# Design review of a nanobody against arsenate reductase

The target was arsenate reductase from Actinomycetes, or possibly one domain of it.

Target sequence: MSTSWVPDACTLPTAEQPLRVAEFDRLFARTLRSVRRTGPTAIELELGLDARPELDDLIARETSCCSFFAFTVTSAGSGLRLGVTVPAAQTAVLDAFAERLPR

Starting nanobody, numbered sequentially along the chain: AVQLQASGGGFVQPGGSLRLSCAASGFTSSLIAMGWFRQAPGKEREFVSYILLRGPAIYYEDSVKGRFTISRDNSKNTVYLQMNSLRAEDTATYYCAARRDSKGYDDPDKVDYWGQGTQVTVSS

Here is the predicted structure of the unmutated complex.
């Protein structure tokens, strides 16, 4: 079955490529301050405030198609907190996402 | 054009709860995101919360995180703001906002459409 009627940029995340936009890797390398895995389906990142414009754009692009990542951004005077969650069936993808983070 | 109709404001004691609704109508297919701003007397309009309409991304101002929950019902073109553990400083006029893009989600100057305000008053 051809997928020609599906948007060309729409690709589900996999364990080999948990984020489809490689620009996340560069953003995290520059701005990530800490990581805390809060559960099998959830991870929390702290980022510098200078990440905000690029993060918003990248999240919009990641979620504009068919992603199962859920993002929650909390802005504070000292920085940003980014929560990332996945459905229970996708914990391997979140594991791979966590392994790509700087450190 | 897009019209936004906000509702659900009222008077409540500290610690109480309210739920705001904002229904969008008109050319809603152009919308990327919706959210809430608030304005207390003598203050600038400030960001509260924002949700992307086509993906599961949610944004909160730190002072409301954990107390307020934004959600959407795409079949009704409606977003909701559940406000729990309300405090006197949450007293403000709350404005529904809609955007055709996602950049600068917390900047009131970047909002494409505003709803009429709904008053939330938290007072003992």
């Amino acid at each position: 079955m051809s997928t020609s009627w599906v948007p060309d940029a729409c690709t589900l995340p996999t364990a080999e490529q948990p984020l489809r936009v490689a620009e996340f890797d560069r953003l995290f390398a520059r701005t990530l301050r800490s990581v805390r895995r809060t559960g099998p389906t959830a991870i929390e990142l702290e980022l510098g405030l200078d990440a905000r414009p690029e993060l918003d754009d990248l999240i919009a692009r990641e979620t504009s198609c068919c992603s199962f990542f859920a993002f929650t951004v909390t802005s504070a005077g000292s920085g940003l907190r980014l929560g990332v969650t996945v459905p229970a069936a996708q914990t391997a993808v979140l594991d791979a996402f966590a392994e790509r983070l700087p450190r | 054009a897009v019209q936004l109709q906000a509702s659900g404001g009222g008077f409540v004691q500290p610690g109480g709860s309210l739920r705001l609704s904002c229904a969008a109508s008109g050319f809603t297919s152009s919308l990327i995101a919706m959210g809430w701003f608030r304005q207390a007397p003598g203050k600038e309009r400030e960001f509260v919360s924002y949700i992307l309409l086509r993906g599961p991304a949610i944004y909160y101002e730190d002072s409301v995180k954990g107390r307020f929950t934004i959600s959407r019902d795409n079949s009704k073109n409606t977003v909701y703001l559940q406000m729990n553990s309300l405090r006197a400083e949450d007293t403000a006029t709350y404005y529904c906002a809609a955007r055709r893009d996602s950049k600068g989600y917390d900047d009131p100057d970047k909002v494409d459409y505003w709803g009429q305000g709904t008053q939330v008053t938290v007072s003992s």

All structures and binding effects here are computed predictions, not measurements.

## 1. L52Y and Y105N

For the candidate carrying L52Y and Y105N, predicted affinity fell relative to the starting design. Binder Leu52 in CDR2 had rested against target Ala60, and binder Tyr105 in CDR3 against target Arg52 and Asp56. The candidate could not be placed reliably on the target, and the loss could not be assigned to either substitution. The starting design remained the running best.

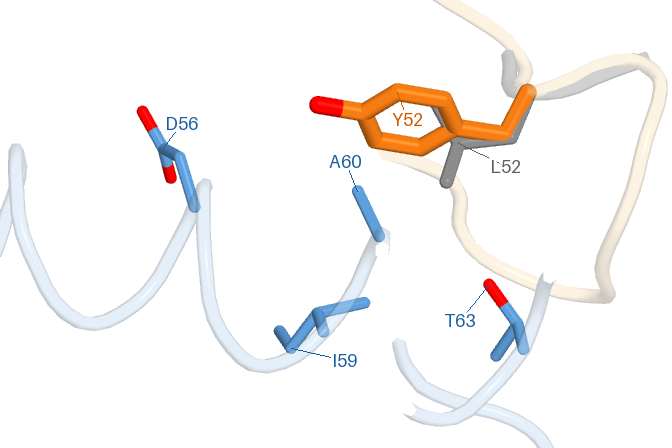
L52Y overlaid on the earlier design's pose, with the old side chain in gray, the new one in orange, and target Asp56, Ile59, Ala60 and Thr63 in blue. These views use one predicted model apiece and draw its polar contacts as dashes; the text counts only contacts that most of the models share.

## 2. D106Q

Relative to the running best, D106Q was predicted to disfavor complex formation. Binder Asp106 in CDR3 had formed a salt bridge with target Arg52. Glutamine lacks the negative charge, so losing that pairing was a plausible cause, although there was no dependable model of the new complex. Asp106 was kept.

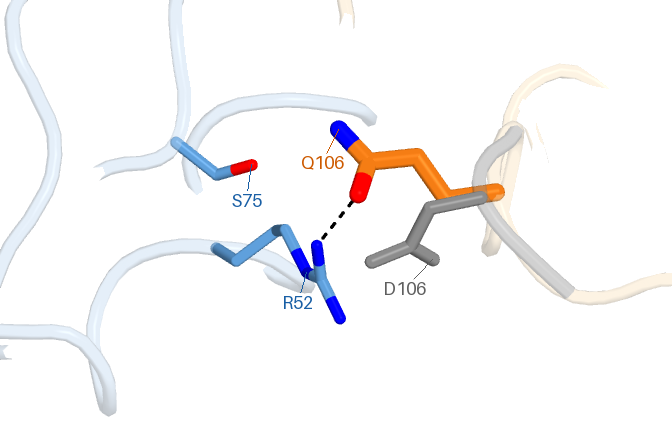
D106Q with target Arg52 and Ser75.

## 3. R54Y

R54Y was evaluated for its effect on binding, and the prediction was unfavorable. Binder Arg54 in CDR2 had only grazed target Thr63, and the candidate's placement was uncertain. With so little contact to lose, the cost may have come from fitting a rigid aromatic ring beside the target helix. The substitution was dropped.

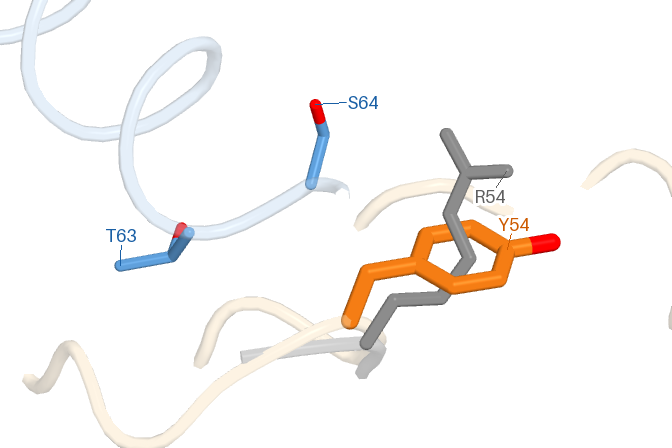
R54Y overlaid on the earlier design's pose, beside target Thr63 and Ser64.

## 4. P56N

With P56N, predicted affinity rose above that of the running best. Binder Pro56 in CDR2 had lain against target Thr63 and Ala70 and made a backbone hydrogen bond with target Phe71. Asparagine kept the Ala70 contact and the bond but lost the packing against Thr63. No new contact explained the gain, though removing the proline ring may have eased the backbone's pairing with the target strand. This candidate became the running best.

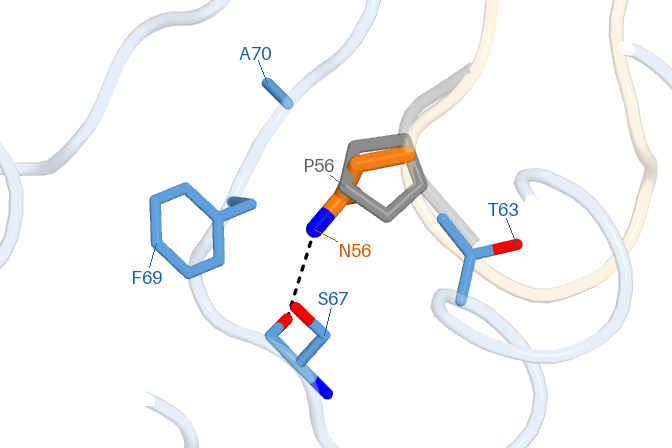
P56N with target Thr63, Ser67, Phe69 and Ala70.

## 5. N56P and S102I

Together, N56P and S102I were predicted to strongly disfavor complex formation. The first undid the preceding gain beside target Ala70 and Phe71. The second put a branched hydrophobic group in CDR3, where binder Ser102 had lightly touched target Asp56 and Ala60. The size of the drop suggested that isoleucine added to the proline's cost, but no trustworthy pose showed how. Neither was retained.

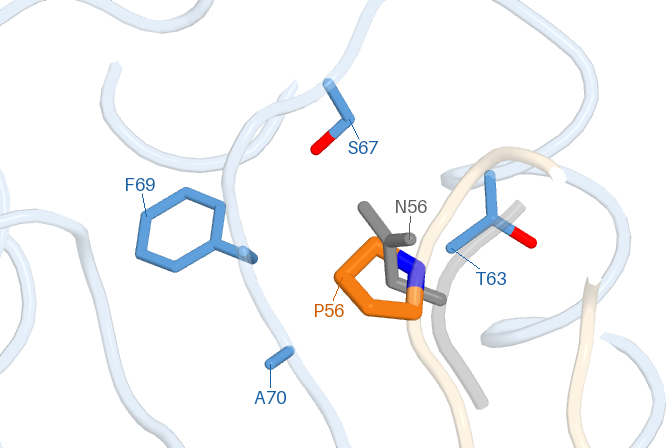
N56P with target Thr63, Ser67, Phe69 and Ala70.

## 6. A57F

The computed effect of A57F on binding was unfavorable. Binder Ala57 in CDR2 had scarcely reached target Ile59 and Phe71, whereas phenylalanine pressed against both and against target Glu62. Elsewhere, binder Asn56 gained a hydrogen bond to the backbone of target Phe69, binder Tyr59 met target Ile59, and binder Lys103 formed a salt bridge with target Asp57.

These added contacts did not explain the loss. The ring may have been too large to sit comfortably between the target's helix and strand, and it was not carried forward.

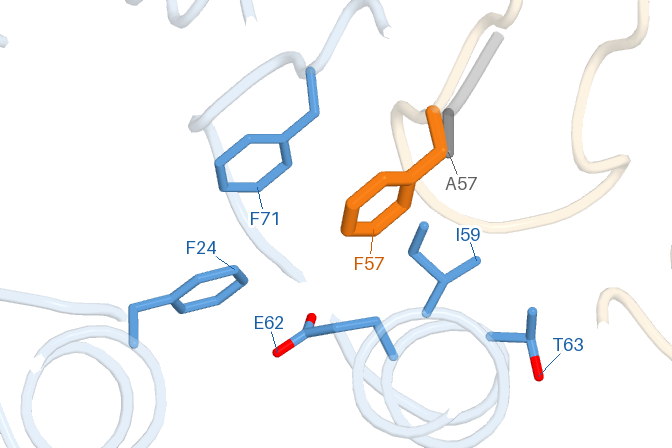
A57F among target Phe24, Ile59, Glu62, Thr63 and Phe71.

## 7. I58Y

For the I58Y candidate, modeled affinity rose. Both residues at this CDR2 position made backbone hydrogen bonds with target Phe71 and Val73, so the contacts left the gain unexplained. One possibility was that a side chain with some polar character suited the surface near target Thr72 better than a purely hydrophobic one. Tyr58 joined Asn56 in the running best.

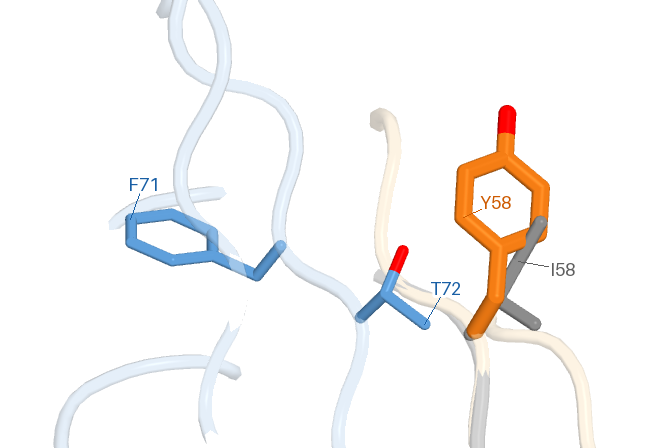
I58Y beside target Phe71 and Thr72.

## 8. Y58T

Relative to the running best, Y58T seemed to leave predicted complex formation unaffected. Threonine preserved the backbone bonds to target Phe71 and Val73 and added a hydrogen bond to target Thr72, while binder Tyr60 gained a backbone hydrogen bond to target Ser75. The tie suggested that an aromatic ring was unnecessary here and that a small hydroxyl-bearing residue could serve equally well. Tyr58 stayed.

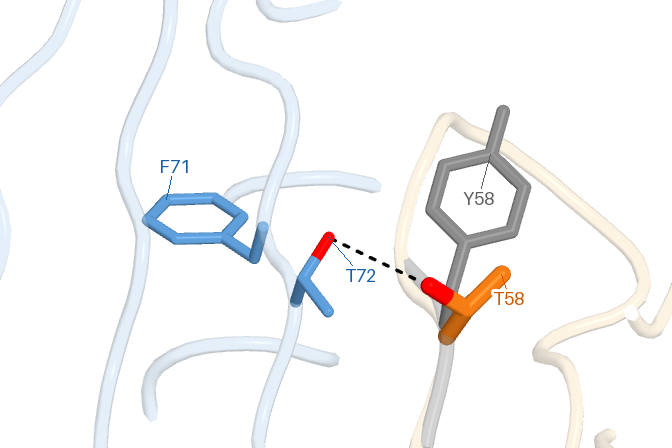
Y58T beside target Phe71 and Thr72.

## 9. Y105K

The predicted effect of Y105K on binding was neutral. In the running best, binder Tyr105 lay against target Asp56, which lysine only brushed, forming no salt bridge despite its opposite charge. The ring's packing therefore appeared to contribute little. The running best was unchanged.

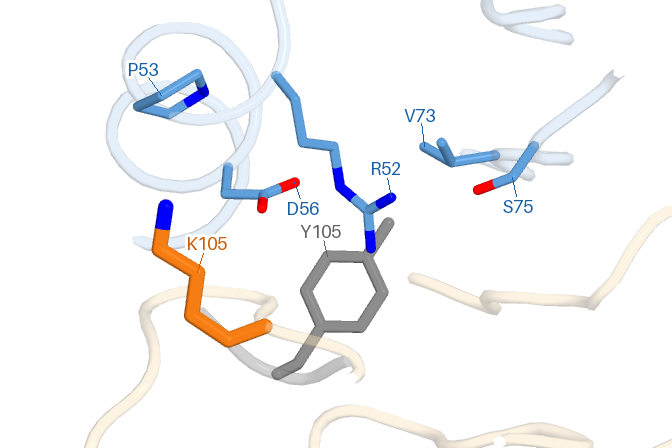
Y105K with target Arg52, Pro53, Asp56, Val73 and Ser75.

## 10. S102K

With S102K, predicted affinity stayed level. Binder Ser102 had made only glancing contact with target Asp56 and Ala60, and the longer lysine settled against Ala60. Contact between a flexible chain and a small methyl group may have been worth too little to matter. Serine was kept.

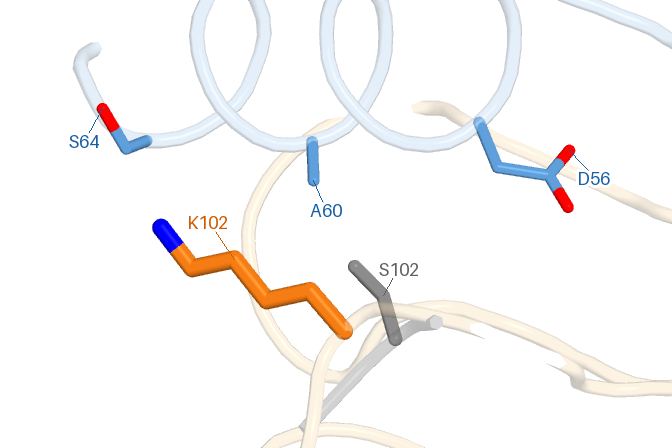
S102K near target Asp56, Ala60 and Ser64.

## 11. G55Y

G55Y was predicted to weigh heavily against complex formation. Binder Gly55 in CDR2 had just reached target Thr63, and no reliable arrangement emerged with tyrosine. Glycine takes little room and allows backbone angles that other residues resist, so tyrosine may have crowded the target helix or distorted the binder's turn. Gly55 was retained.

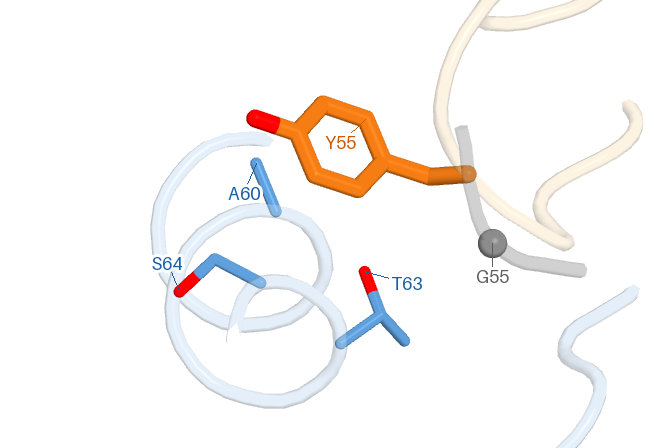
G55Y near target Ala60, Thr63 and Ser64.

## 12. Y59I and Y105R

Y59I and Y105R were evaluated together, and the binding prediction was strongly unfavorable. In CDR2, binder Ile59 still contacted target Val73, as tyrosine had. In CDR3, binder Arg105 kept the packing against target Asp56 and added a salt bridge to it, so the contacts did not account for the drop. The earlier tolerance of lysine at binder position 105 cast suspicion on Y59I, but neither substitution was tested alone. Both were dropped.

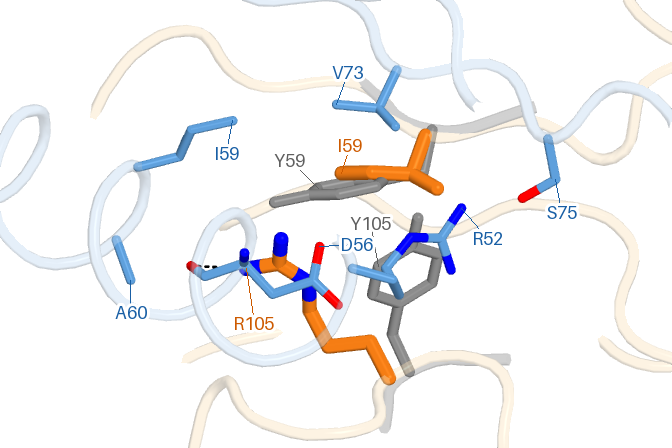
Y59I and Y105R with target Arg52, Asp56, Ile59, Ala60, Val73 and Ser75.

## 13. R54S

For the R54S candidate, computed affinity was about the same as for the running best. Serine, like binder Arg54 before it, only skimmed target Thr63 and Ser64. Neither arginine's length nor its charge seemed necessary, which supported the idea that R54Y had suffered from the added ring. Arg54 remained.

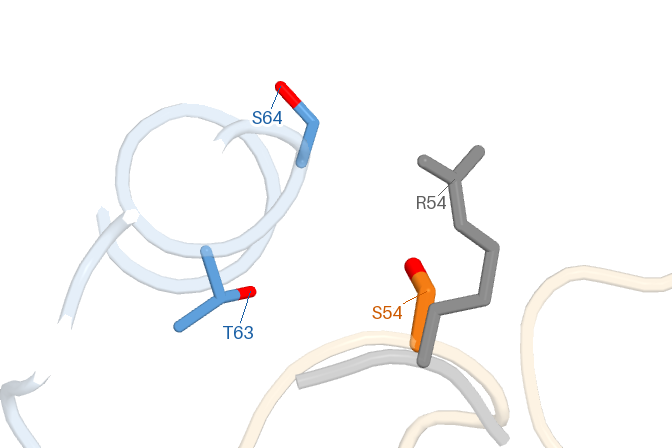
R54S beside target Thr63 and Ser64.

## 14. R54E

R54E was predicted to leave complex formation essentially unchanged. Of the faint contacts that binder Arg54 had made with target Thr63 and Ser64, glutamate kept only the first. Tolerance of a reversed charge was consistent with a peripheral position beside uncharged target residues. The substitution was not adopted.

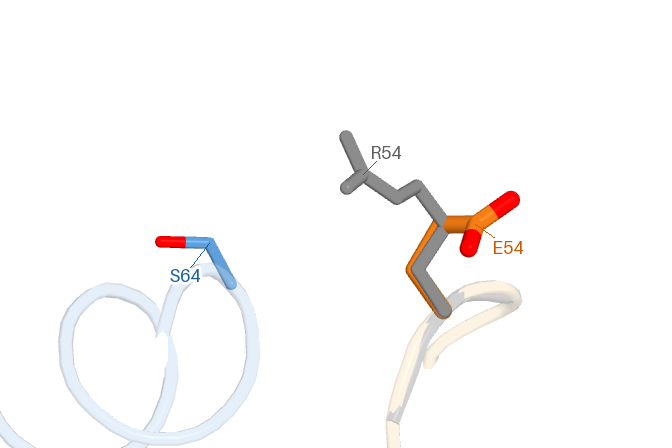
R54E beside target Ser64.

## 15. L52M

The binding prediction for L52M was neutral. In the running best, binder Leu52 sat against target Ile59 and Ala60 on the helix, while methionine held only the Ala60 contact. A flexible hydrophobic side chain of similar size appeared to be an adequate replacement. Leu52 was kept.

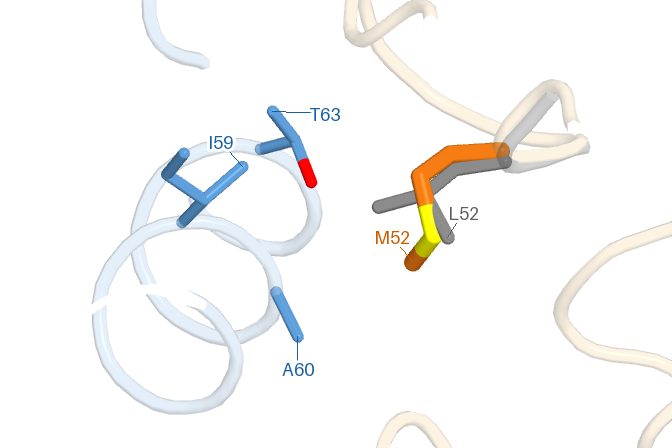
L52M with target Ile59, Ala60 and Thr63.

## 16. Y59D

With Y59D, predicted affinity fell sharply. Binder Tyr59 had packed against target Val73, and the aspartate candidate could not be positioned with confidence. Aspartate probably gave up that packing while bringing a negative charge near target Asp56. Together with the candidate containing Y59I, this suggested a need for tyrosine's reach and aromatic surface. Tyr59 stayed.

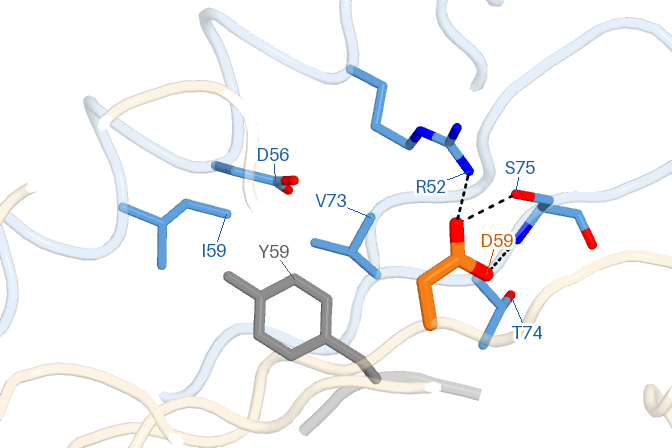
Y59D with target Arg52, Asp56, Ile59, Val73, Thr74 and Ser75.

## 17. N56I

Relative to the running best, N56I made little difference to modeled complex formation. Isoleucine preserved the packing against target Ala70 and the backbone bond with target Phe71. New backbone hydrogen bonds linked binder Ser102 to target Asp57 and binder Tyr105 to target Asp56, without evident benefit. Since polar and hydrophobic residues fared alike, the P56N gain more likely came from removing proline than from adding an amide. Asn56 was retained.

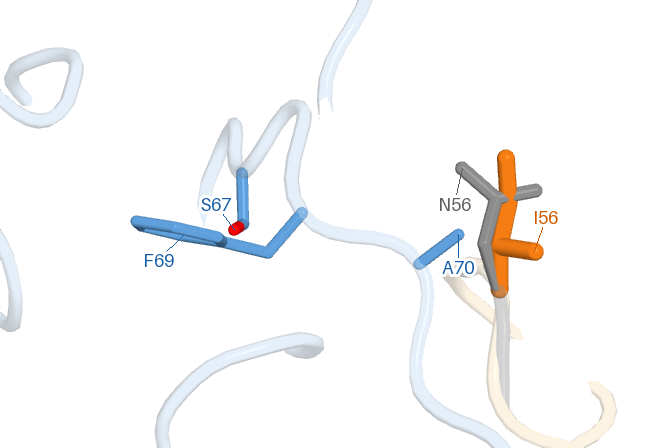
N56I with target Ser67, Phe69 and Ala70.

## 18. A57V and K103G

A57V and K103G were evaluated as a pair, and the predicted effect on binding was favorable. Binder Val57 packed against target Ile59, Thr63 and Phe71, all of which alanine had hardly reached. In CDR3, replacing binder Lys103 with glycine removed packing against target Asp57 and left a marginal contact with target Asp56. Binder Arg54 also gained a hydrogen bond to the backbone of target Ser64, and binder Tyr59 gained packing against target Arg52 and a hydrogen bond to target Asp56.

Valine may have filled a space too tight for phenylalanine, and glycine may have let CDR3 settle differently, but their contributions could not be separated. Both entered the running best.

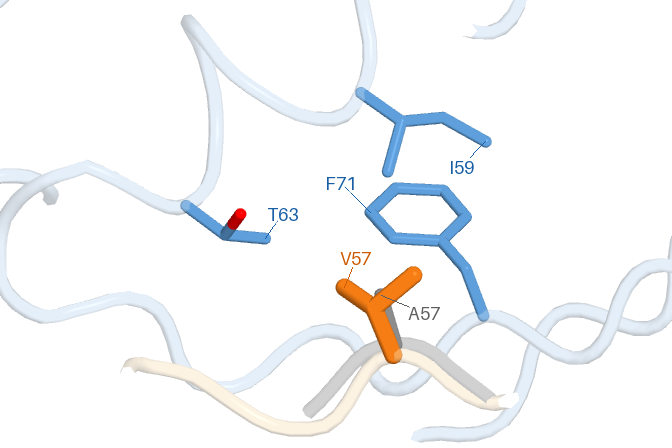
A57V with target Ile59, Thr63 and Phe71.

## 19. Y58P

For the Y58P candidate, predicted affinity fell far below that of the running best. Binder Tyr58 had lain against target Thr72 and made backbone hydrogen bonds with target Phe71 and Val73. Proline has no backbone amide hydrogen to donate and fits poorly within a paired strand. It probably disrupted the pairing, although the modeled complex was too uncertain to show this. The substitution was dropped.

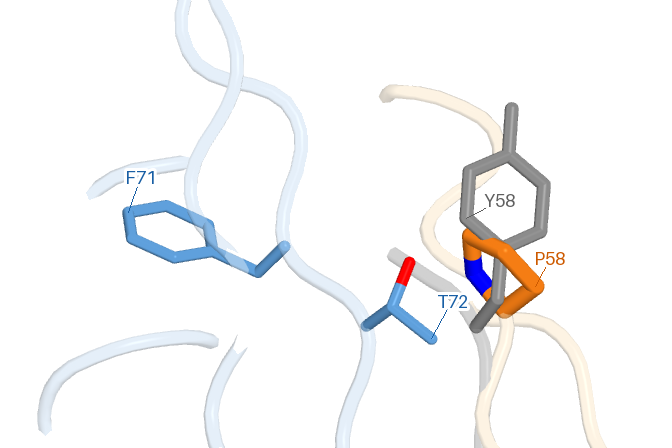
Y58P overlaid on the earlier design's pose, beside target Phe71 and Thr72.

## The overall best design

Candidate 18 ranked highest, carrying P56N, A57V, I58Y and K103G. Its predicted binding was far better than the starting design's, and its interface was modeled with moderate confidence.

Final sequence: AVQLQASGGGFVQPGGSLRLSCAASGFTSSLIAMGWFRQAPGKEREFVSYILLRGNVYYYEDSVKGRFTISRDNSKNTVYLQMNSLRAEDTATYYCAARRDSGGYDDPDKVDYWGQGTQVTVSS

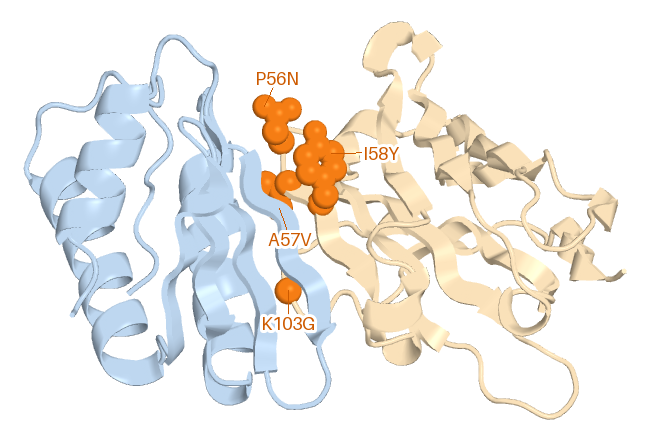
The whole final complex, with the target in pale blue, the binder in pale orange and the side chains that differ from the start as orange spheres.

## What this target wants from a binder

The predictions favored a binder strand paired with the target strand from Ala70 to Ala76. Backbone hydrogen bonds from binder Asn56, Tyr58, Tyr60 and Asp62 ran along target Phe71, Val73 and Ser75. In the binder framework, Tyr60 and Lys65 lay against target Thr72, Asp62 and Lys65 met target Thr74, and Asp62 formed a salt bridge with target Arg81. These framework residues were never varied, so their importance was inferred from contacts alone.

Along the binder strand, the predictions favored asparagine or isoleucine at 56, tyrosine or threonine at 58, and tyrosine at 59, which spanned target Val73, Arg52 and Asp56. A compact hydrophobic valine appeared to suit binder position 57, though it was tested only alongside Gly103. Binder Gly55 was worth keeping, as was Asp106, even though its starting salt bridge was not among the final contacts. The binder tolerated methionine at 52, serine or glutamate at 54, and lysine at 102 or 105 without predicted gain.

The predictions argued against proline at binder position 56 and especially 58, against bulky aromatic rings at 54, 55 and 57, and against replacing Tyr59. Extra contacts alone were a poor guide, and the favored designs combined intact strand pairing with side chains that fitted the space beside the target helix.